Designing a nanobody against a viral thioredoxin domain

A tryptophan just ahead of a pair of cysteines marks this site on a thioredoxin domain-containing protein from a viral metagenome. Loops and a neighbouring helix make up much of the remaining surface. All structures and changes in binding described here come from computer prediction, with nothing measured at the bench.

Target: MYQRIYIIQMETKTIVTEFESRHQFLDFLKSNPGFVVVKLGAEWCGPCKKIHNEVNDFFSRCPENVICCDIDVDDSFDLYAFLKSKKMVTGIPVIMVWKQGSVEYIPDYSYVGADKEGLANFVNMMLNIFGK

Starting nanobody: QVQLQESGGGLVQAGGSLRLSCAASGTLVSKVSMGWYRQAPGKQREWVAGISKRGGTFYADFVKGRFTISRDNAKNTVFLQMNSLKPEDTAVYYCNRFAPMFDDPDDPWGKGTQVTVSS

Structure prediction before any mutation:
């Protein structure tokens, strides 16, 4: 059975842009080569636009074993609704990180909101954890 | 500028039904995921139901099949059909996008519509 995984190419970094279902996402976590980073946002979201460049820079600096996902909640509705029902998210933007071996819906790290100083601190912490 | 206007609330006896409406402007309900929320006295606002731009629906566990979210794209309006109402459904009901924005003073919460269910 083939499941579609939506991607874009950003220079040398492949970015996942959509999960069709919560089940596709959870199955994706089973193949995590190191870390899976998920940014939840939307095109109409002002705070999401405010941090767009900082998040893209973060993704470009992630090593090969970090899978970066730039997810629009209107396109990946089932995944977002699932996480919301589990009280893992209350709004956007949010960045969530699963480390290898974490195969359930609870992320290992998260950053909520669009404060650039807080985001920079989170990014620096995550890059240190990634060994970068 | 997104504006959301809720209507259709009122006083109803337990077991009764109400249909809530959410008229939207400044956004197309056909292009984004929309949701209903409620806030009872002394409680935090909680989500009730969501509808994706493709028509998929999700409900909070407490709904238990009693409510149905729908939309009319031509009227740019979202609905919540509420059946088998219980006193614990008493709250102010709000619509919004299903994913609210953090740190945005323009988050377009409306005034809501009061639903009161008597025993």
């Amino acid at each position: 059975m083939y499941q579609r995984i939506y991607i874009i190419q950003m220079e040398t970094k492949t970015i996942v842009t959509e999960f069709e279902s919560r089940h596709q996402f959870l199955d994706f976590l089973k193949s995590n080569p190191g870390f899976v980073v998920v940014k939840l946002g939307a095109e109409w979201c002002g705070p999401c636009k405010k941090i767009h460049n900082e998040v893209n820079d973060f993704f470009s600096r992630c090593p090969e074993n970090v899978i970066c996902c730039d997810i629009d909640v209107d396109d990946s509705f089932d995944l977002y609704a699932f996480l919301k029902s589990k009280k893992m998210v209350t709004g956007i933007p949010v960045i969530m990180v699963w480390k290898q071996g974490s195969v359930e819906y609870i992320p290992d790290y998260s950053y909520v909101g669009a404060d650039k100083e807080g985001l920079a601190n989170f990014v620096n912490m995550m890059l240190n954890i990634f060994g970068k | 500028q997104v504006q959301l206007q809720e209507s259709g609330g009122g006083l109803v006896q337990a077991g009764g039904s109400l249909r809530l409406s959410c008229a939207a402007s400044g956004t197309l309900v056909s292009k984004v995921s929309m949701g209903w929320y409620r806030q009872a006295p002394g409680k935090q606002r909680e989500w009730v139901a969501g509808i994706s731009k493709r028509g998929g629906t999700f409900y909070a566990d407490f709904v238990k099949g009693r409510f149905t979210i729908s939309r009319d794209n031509a009227k740019n309006t979202v609905f919540l059909q509420m059946n088998s109402l219980k006193p614990e459904d008493t709250a102010v009901y709000y619509c919004n996008r299903f994913a609210p924005m953090f740190d945005d003073p323009d988050d377009p919460w409306g005034k809501g519509t009061q639903v009161t269910v008597s025993s």

Residues are numbered sequentially along each chain, not by an antibody scheme. Every replacement is in the nanobody, whose binding loops are CDR1, CDR2 and CDR3. Each design is built on the running best, initially the starting nanobody, and compared with it.

1. What does Ser52→Phe/Arg54→Ile/Pro100→Leu do? In CDR2, Ser52 rests against target Phe77 and Arg54 forms a salt bridge with target Glu18. In CDR3, Pro100 hydrogen-bonds backbone to backbone with target Ile92. Result: Predicted affinity is far lower, and no reliable binding arrangement emerges. Crowding at position 52 and the lost charge pair are plausible causes, though the replacements cannot be separated.

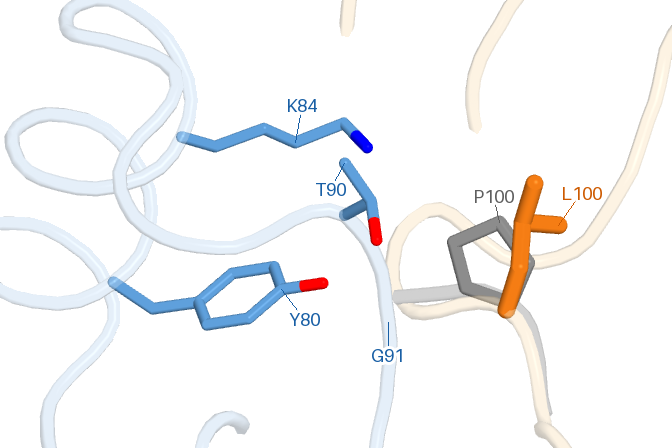
Pro100→Leu near target Tyr80, Lys84, Thr90 and Gly91, with the old side chain gray, the new one orange and target residues blue. These views use one predicted model apiece and draw its polar contacts as dashes; a bond that most other predictions lack is treated as absent in the text.

2. How does Ser33→Asn/Ser52→Ala/Phe58→Tyr fare? Ser33 in CDR1 hydrogen-bonds to target Asp74 and, like Ser52, touches target Phe77. Phe58 in CDR2 lies against target Arg22, Phe77 and Ala81. Result: It comes out far behind in the prediction. Asn33 keeps the bonds to Asp74 and adds one to the backbone of target Val73, while Ala52 still touches Phe77. Tyr58 trades Arg22 for a hydrogen bond to target Asp78. These contacts do not explain the drop.

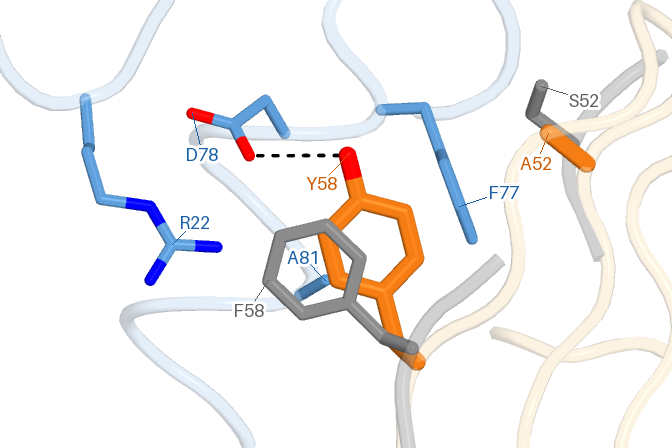
Phe58→Tyr and Ser52→Ala with target Arg22, Phe77, Asp78 and Ala81.

3. What follows from Ser33→Thr/Met101→Ala? Ser33 engages target Asp74 and Phe77, and Met101 in CDR3 lies across target Trp44, Cys45 and Pro47. Result: Computed binding goes up, and this design becomes the running best. Both new residues keep their predecessors' partners, although framework Tyr37 loses touch with target Lys84. Alanine may cover this patch without the cost of immobilizing a flexible methionine, but the threonine could also contribute.

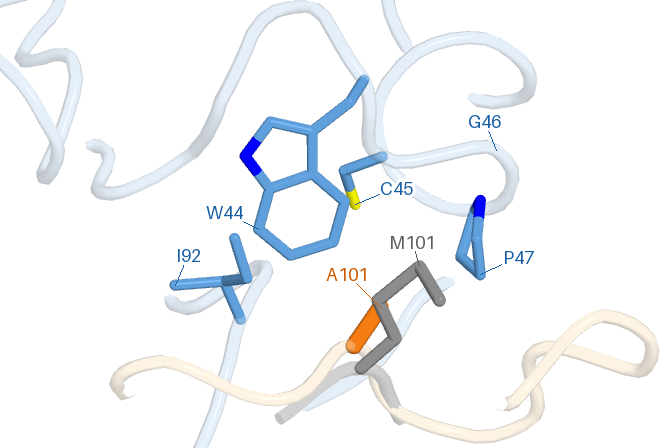
Met101→Ala with target Trp44, Cys45, Gly46, Pro47 and Ile92.

4. Does Val32→Ile/Phe58→Trp/Pro100→Ser change anything? Val32 in CDR1 touches target Asp74, Phe58 now meets target Phe77, Ala81 and Ser85, and Pro100 bonds to the backbone of target Ile92. Result: Predicted affinity is about the same, so the running best stays. Ile32 keeps Asp74, Trp58 keeps Phe77 and Ala81, and Ser100 preserves the backbone bond, which needs no proline side chain. The binder's Ala99 shifts from Ile92 toward target Trp44. These positions seem to allow some variation.

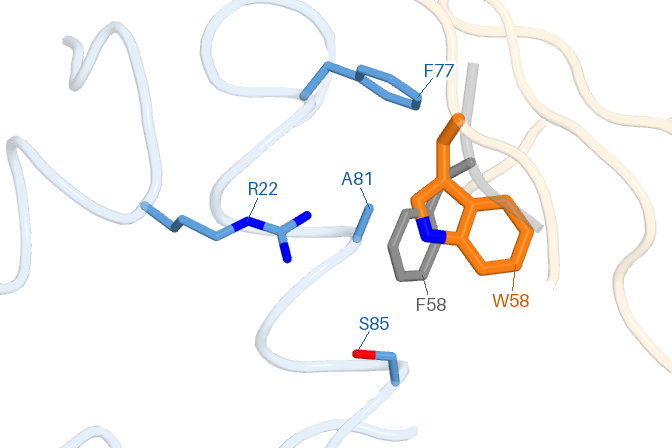
Phe58→Trp with target Arg22, Phe77, Ala81 and Ser85.

5. What about Phe98→Leu/Phe102→Tyr, both in CDR3? Phe98 sits against target Phe77, Tyr80, Ala81 and Lys84. Phe102 covers target Thr90, Gly91, Ile92 and Val112, and bonds to the Ile92 backbone. Result: Computed binding goes down sharply. Tyr102 adds hydrogen bonds to Thr90 and the Gly91 backbone, but Leu98 retains only Tyr80 and its backbone bond to Lys84. The binder's Thr33 also leaves Phe77. Thinner coverage of the target's helix in this combination may be the cause.

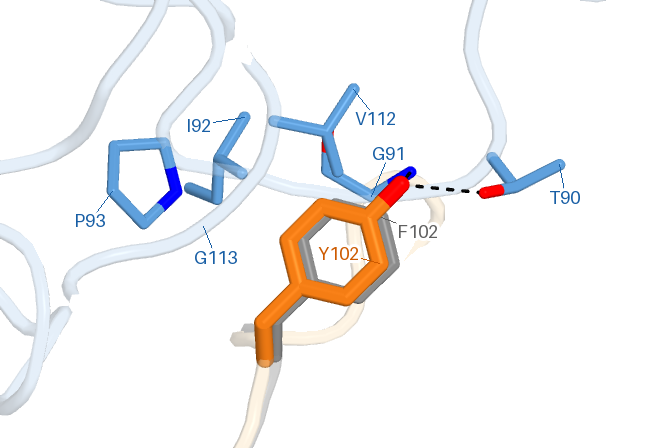
Phe102→Tyr with target Thr90, Gly91, Ile92, Pro93, Val112 and Gly113.

6. Where does Phe58→Leu/Phe102→Tyr lead? Phe58 contacts target Phe77, Ala81 and Ser85, while Phe102 lies on the target's Thr90–Ile92 loop and Val112. Result: The pair comes out far behind in the prediction. Tyr102 makes the same new hydrogen bonds as before. Leu58 keeps Phe77 and Ala81 but misses Ser85, and the binder's Ala101 leaves target Trp44. Leucine may fit the helix less well than a flat ring does, but Tyr102, present in two large drops, is also a suspect.

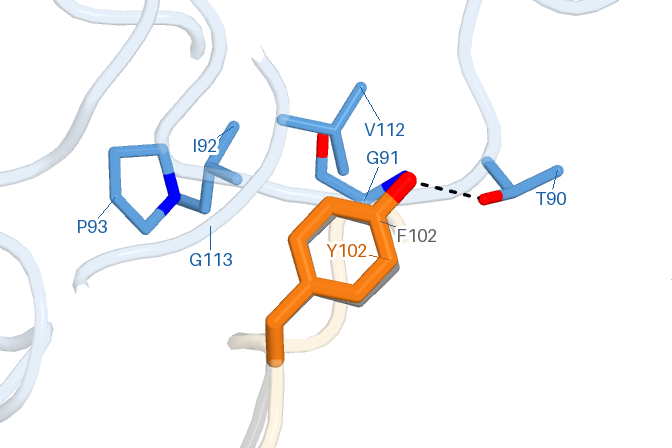
Phe102→Tyr, as modelled alongside Phe58→Leu, with target Thr90, Gly91, Ile92, Pro93, Val112 and Gly113.

7. And what of Thr33→Ser/Phe58→Leu? Thr33 hydrogen-bonds to target Asp74 and touches Phe77, and Phe58 spans target Phe77, Ala81 and Ser85. Result: Predicted affinity is lower. Ser33 keeps all of threonine's partners, whereas Leu58 again misses Ser85 and Ala101 again leaves target Trp44. Since Trp58 also missed Ser85 in design 4 without a net penalty, the absent aromatic ring is a likelier explanation than that contact alone.

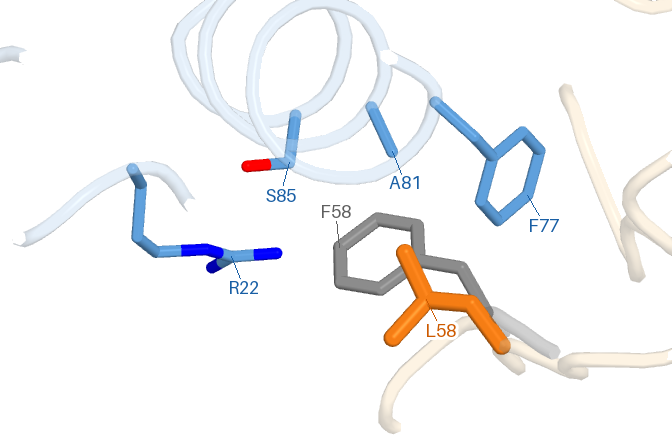
Phe58→Leu with target Arg22, Phe77, Ala81 and Ser85.

8. How does Arg54→Ser/Phe58→Trp/Pro100→Asn compare? Arg54 pairs with target Glu18 and hydrogen-bonds to the backbone of target Asp75. Phe58 lies on the target's helix, and Pro100 bonds to target Ile92. Result: Computed binding goes down. Trp58 and Asn100 preserve the old contacts at their positions, but Ser54 has no lasting partner. Design 4 tolerated Trp58 together with a change at 100, so the lost reach and charge of arginine are the likeliest cause.

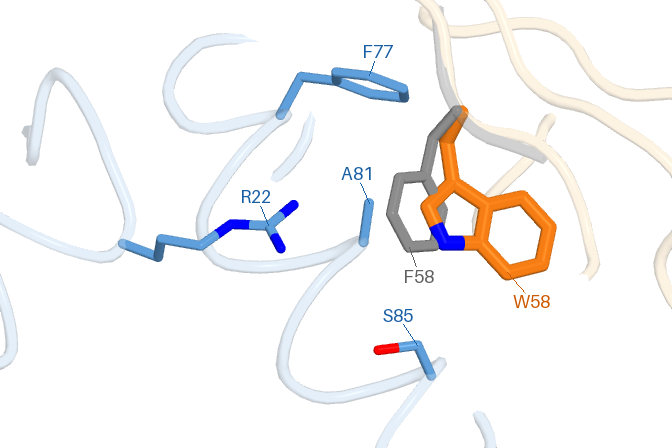
Phe58→Trp with the target's Arg22, Phe77, Ala81 and Ser85.

9. What happens with Gly50→Asn/Ser52→Thr/Arg97→Asn? In CDR2, Gly50 grazes target Phe77 and Ser52 rests on it. Arg97 in CDR3 lies against target Trp44. Result: Predicted affinity is much lower, and the model finds no convincing way to dock the nanobody. Larger side chains at 50 and 52 may crowd Phe77, and asparagine lacks the long, charged side chain that suits a tryptophan ring.

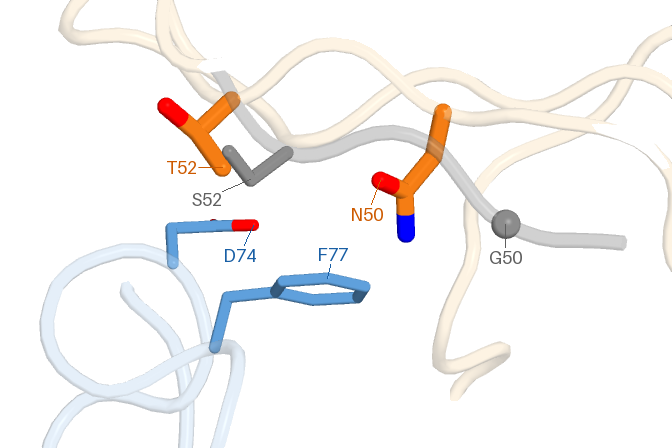
Ser52→Thr and Gly50→Asn with target Asp74 and Phe77.

10. What is the effect of Phe102→Lys/Asp104→Val in CDR3? Phe102 covers target Thr90, Gly91, Ile92 and Val112, and Asp104 touches target Pro47. Result: This design comes out far behind in the prediction, without a dependable pose from which to read contacts. Lysine puts a charge where a ring met largely nonpolar surface, probably a poor exchange, though Val104 may share the blame.

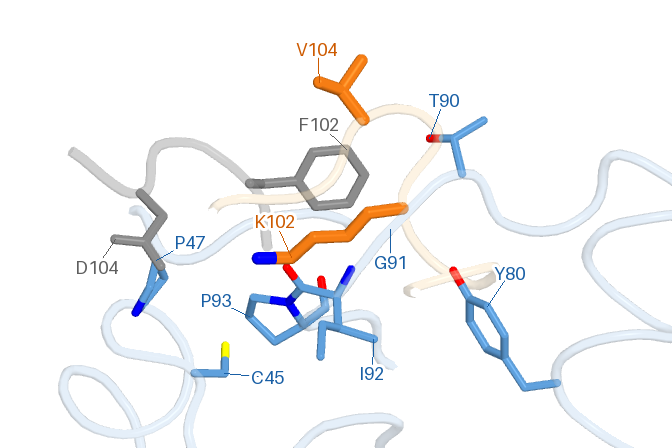
Phe102→Lys and Asp104→Val, laid onto the earlier design's pose, with target Cys45, Pro47, Tyr80, Thr90, Gly91, Ile92 and Pro93.

11. What does Ser52→Gly/Gly56→Ser/Phe102→Tyr bring? Ser52 rests on target Phe77, which Gly56 in CDR2 only brushes. Phe102 lies on the target's Thr90–Ile92 loop and Val112. Result: Predicted affinity is higher, and all three replacements enter the running best. Tyr102 hydrogen-bonds to Thr90 and to the backbones of Thr90 and Gly91, and extends to target Gly113. Gly52 and Ser56 only skim Phe77, and the binder's Ala101 leaves target Trp44 and Cys45. Because Tyr102 also featured in two large drops, the gain may depend on the CDR2 changes, perhaps through extra room around Phe77.

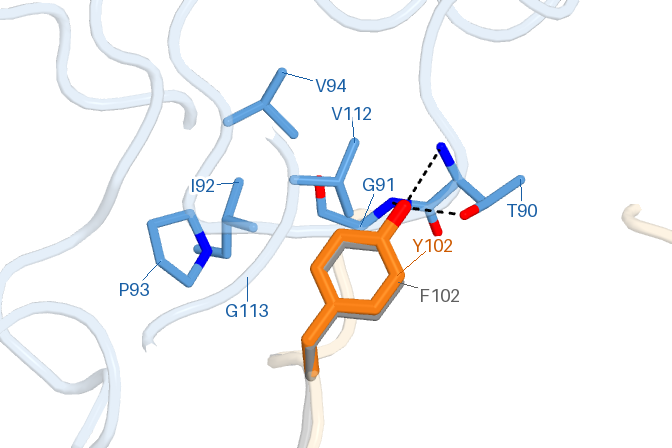
Phe102→Tyr with target Thr90, Gly91, Ile92, Pro93, Val94, Val112 and Gly113.

12. How does Gly50→Trp/Lys53→Tyr/Ala99→Val turn out? Gly50 is just within reach of target Phe77. Lys53 in CDR2 touches target Asp74 and forms a salt bridge with Asp75. Ala99 nestles among target Val73, Tyr80 and Ile92. Result: Computed binding goes down steeply, and no trustworthy complex is predicted. The design removes a charge pair and adds bulk in two places that appear tight, and any of these changes could be responsible.

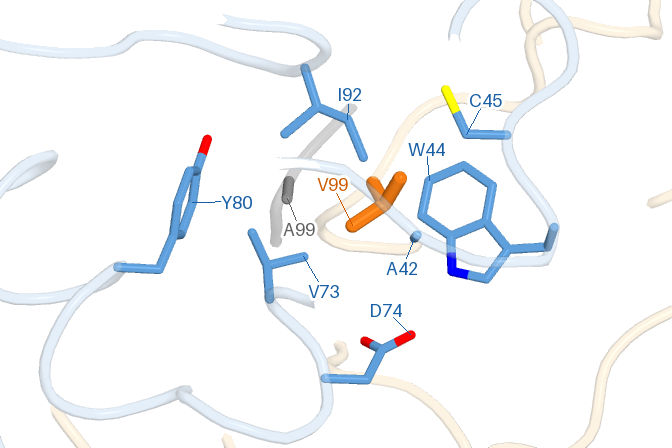
Ala99→Val, laid onto the earlier design's pose, with target Ala42, Trp44, Cys45, Val73, Asp74, Tyr80 and Ile92.

13. What comes of Arg97→Val/Ala101→Tyr/Asp103→Lys, all in CDR3? Arg97 leans on target Trp44, Ala101 touches target Pro47, and Asp103 makes glancing contact with that proline. Result: Predicted affinity is far lower, with the nanobody's placement left uncertain. As in design 9, losing Arg97 accompanies a large drop, which suggests that its contact with Trp44 matters. The bulky ring at 101 and the reversed charge at 103 are other candidates.

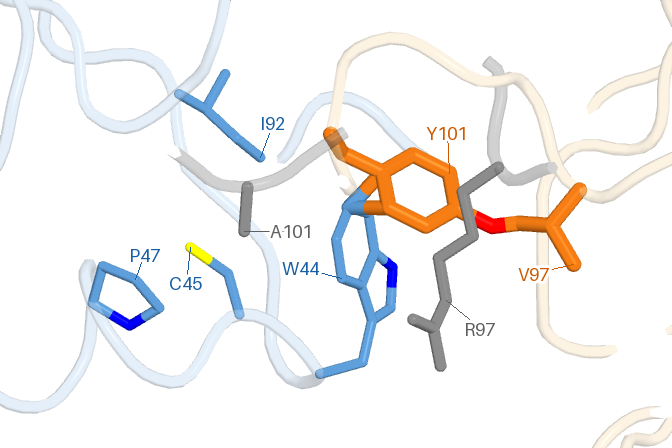
Ala101→Tyr and Arg97→Val with target Trp44, Cys45, Pro47 and Ile92.

14. Where does Val32→His/Phe98→Glu/Asp104→Leu land? Val32 touches target Asp74, Phe98 sits against target Phe77, Tyr80, Ala81 and Lys84, and Asp104 meets target Pro47. Result: It comes out behind in the prediction. Glu98 forms a salt bridge with Lys84 but gives up the packing on the helix, and neither His32 nor Leu104 holds a steady contact. The nanobody shifts, and its Thr33 loses Asp74. The new charge pair apparently cannot make up for these losses.

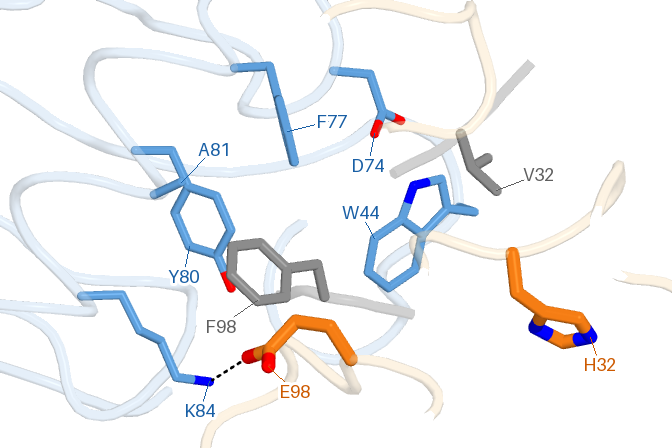
Phe98→Glu and Val32→His with target Trp44, Asp74, Phe77, Tyr80, Ala81 and Lys84.

15. What does Leu28→Asp/Thr33→Ser/Phe98→Leu do? Leu28 in CDR1 has no regular partner on the target. Thr33 hydrogen-bonds to target Asp74 and touches Phe77, and Phe98 lies against target Phe77, Tyr80, Ala81 and Lys84. Result: Computed binding goes up, making this the running best. Asp28 stays clear of the target, and Ser33 keeps the Asp74 bonds but leaves Phe77. Unlike in design 5, Leu98 retains all of phenylalanine's partners. The binder's Tyr37 gains a hydrogen bond to Lys84, and its Phe58 reaches target Phe82. The helix may sit more snugly, though no single replacement can be credited.

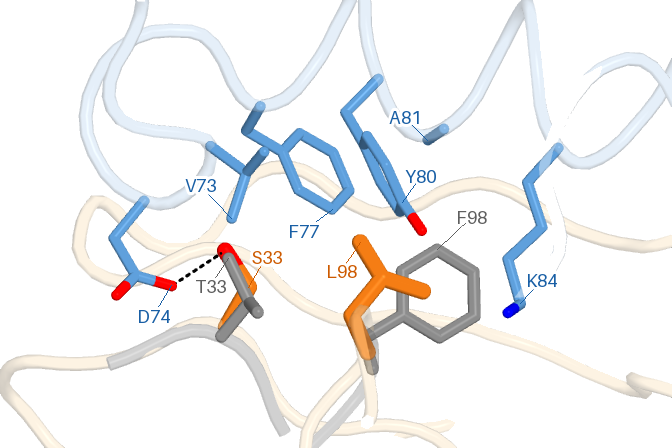
Phe98→Leu and Thr33→Ser with target Val73, Asp74, Phe77, Tyr80, Ala81 and Lys84.

Design 15 is the best overall, with a confidently modelled interface and much higher predicted affinity than the start. It carries Leu28→Asp/Ser52→Gly/Gly56→Ser/Phe98→Leu/Met101→Ala/Phe102→Tyr, and position 33 is serine again.

Final nanobody: QVQLQESGGGLVQAGGSLRLSCAASGTDVSKVSMGWYRQAPGKQREWVAGIGKRGSTFYADFVKGRFTISRDNAKNTVFLQMNSLKPEDTAVYYCNRLAPAYDDPDDPWGKGTQVTVSS

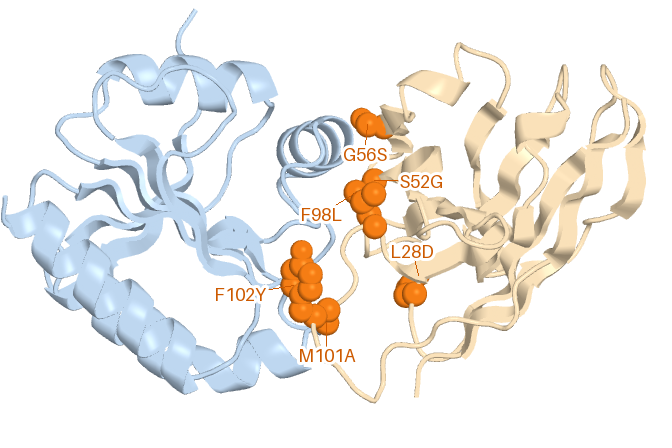
The whole final complex, with the target pale blue, the binder pale orange and side chains that differ from the start as orange spheres.

What does this target want from a binder? Along its helix from Phe77 to Ser85, the predictions favor an aromatic ring at binder position 58, a nonpolar side chain at 98 and very little bulk at 50 and 52. At the target's Thr90–Ile92 loop, they favor backbone hydrogen bonds from binder positions 100 and 102, with a ring at 102 and a small residue at 99. Tyr102 and Leu98 both appear to depend on the rest of the design.

For the target's acidic residues, the predictions favor binder Ser33 or Thr33 against Asp74, Lys53 against Asp75 and Arg54 against Glu18. Near the target's cysteines, they favor keeping binder Arg97 on Trp44, with Ala101 and Asp104 beside Pro47.

They disfavor designs that crowd target Phe77, remove those basic side chains, or put a charge at binder position 98 or 102, although each such change came with others. Extra hydrogen bonds alone do not reliably raise predicted affinity.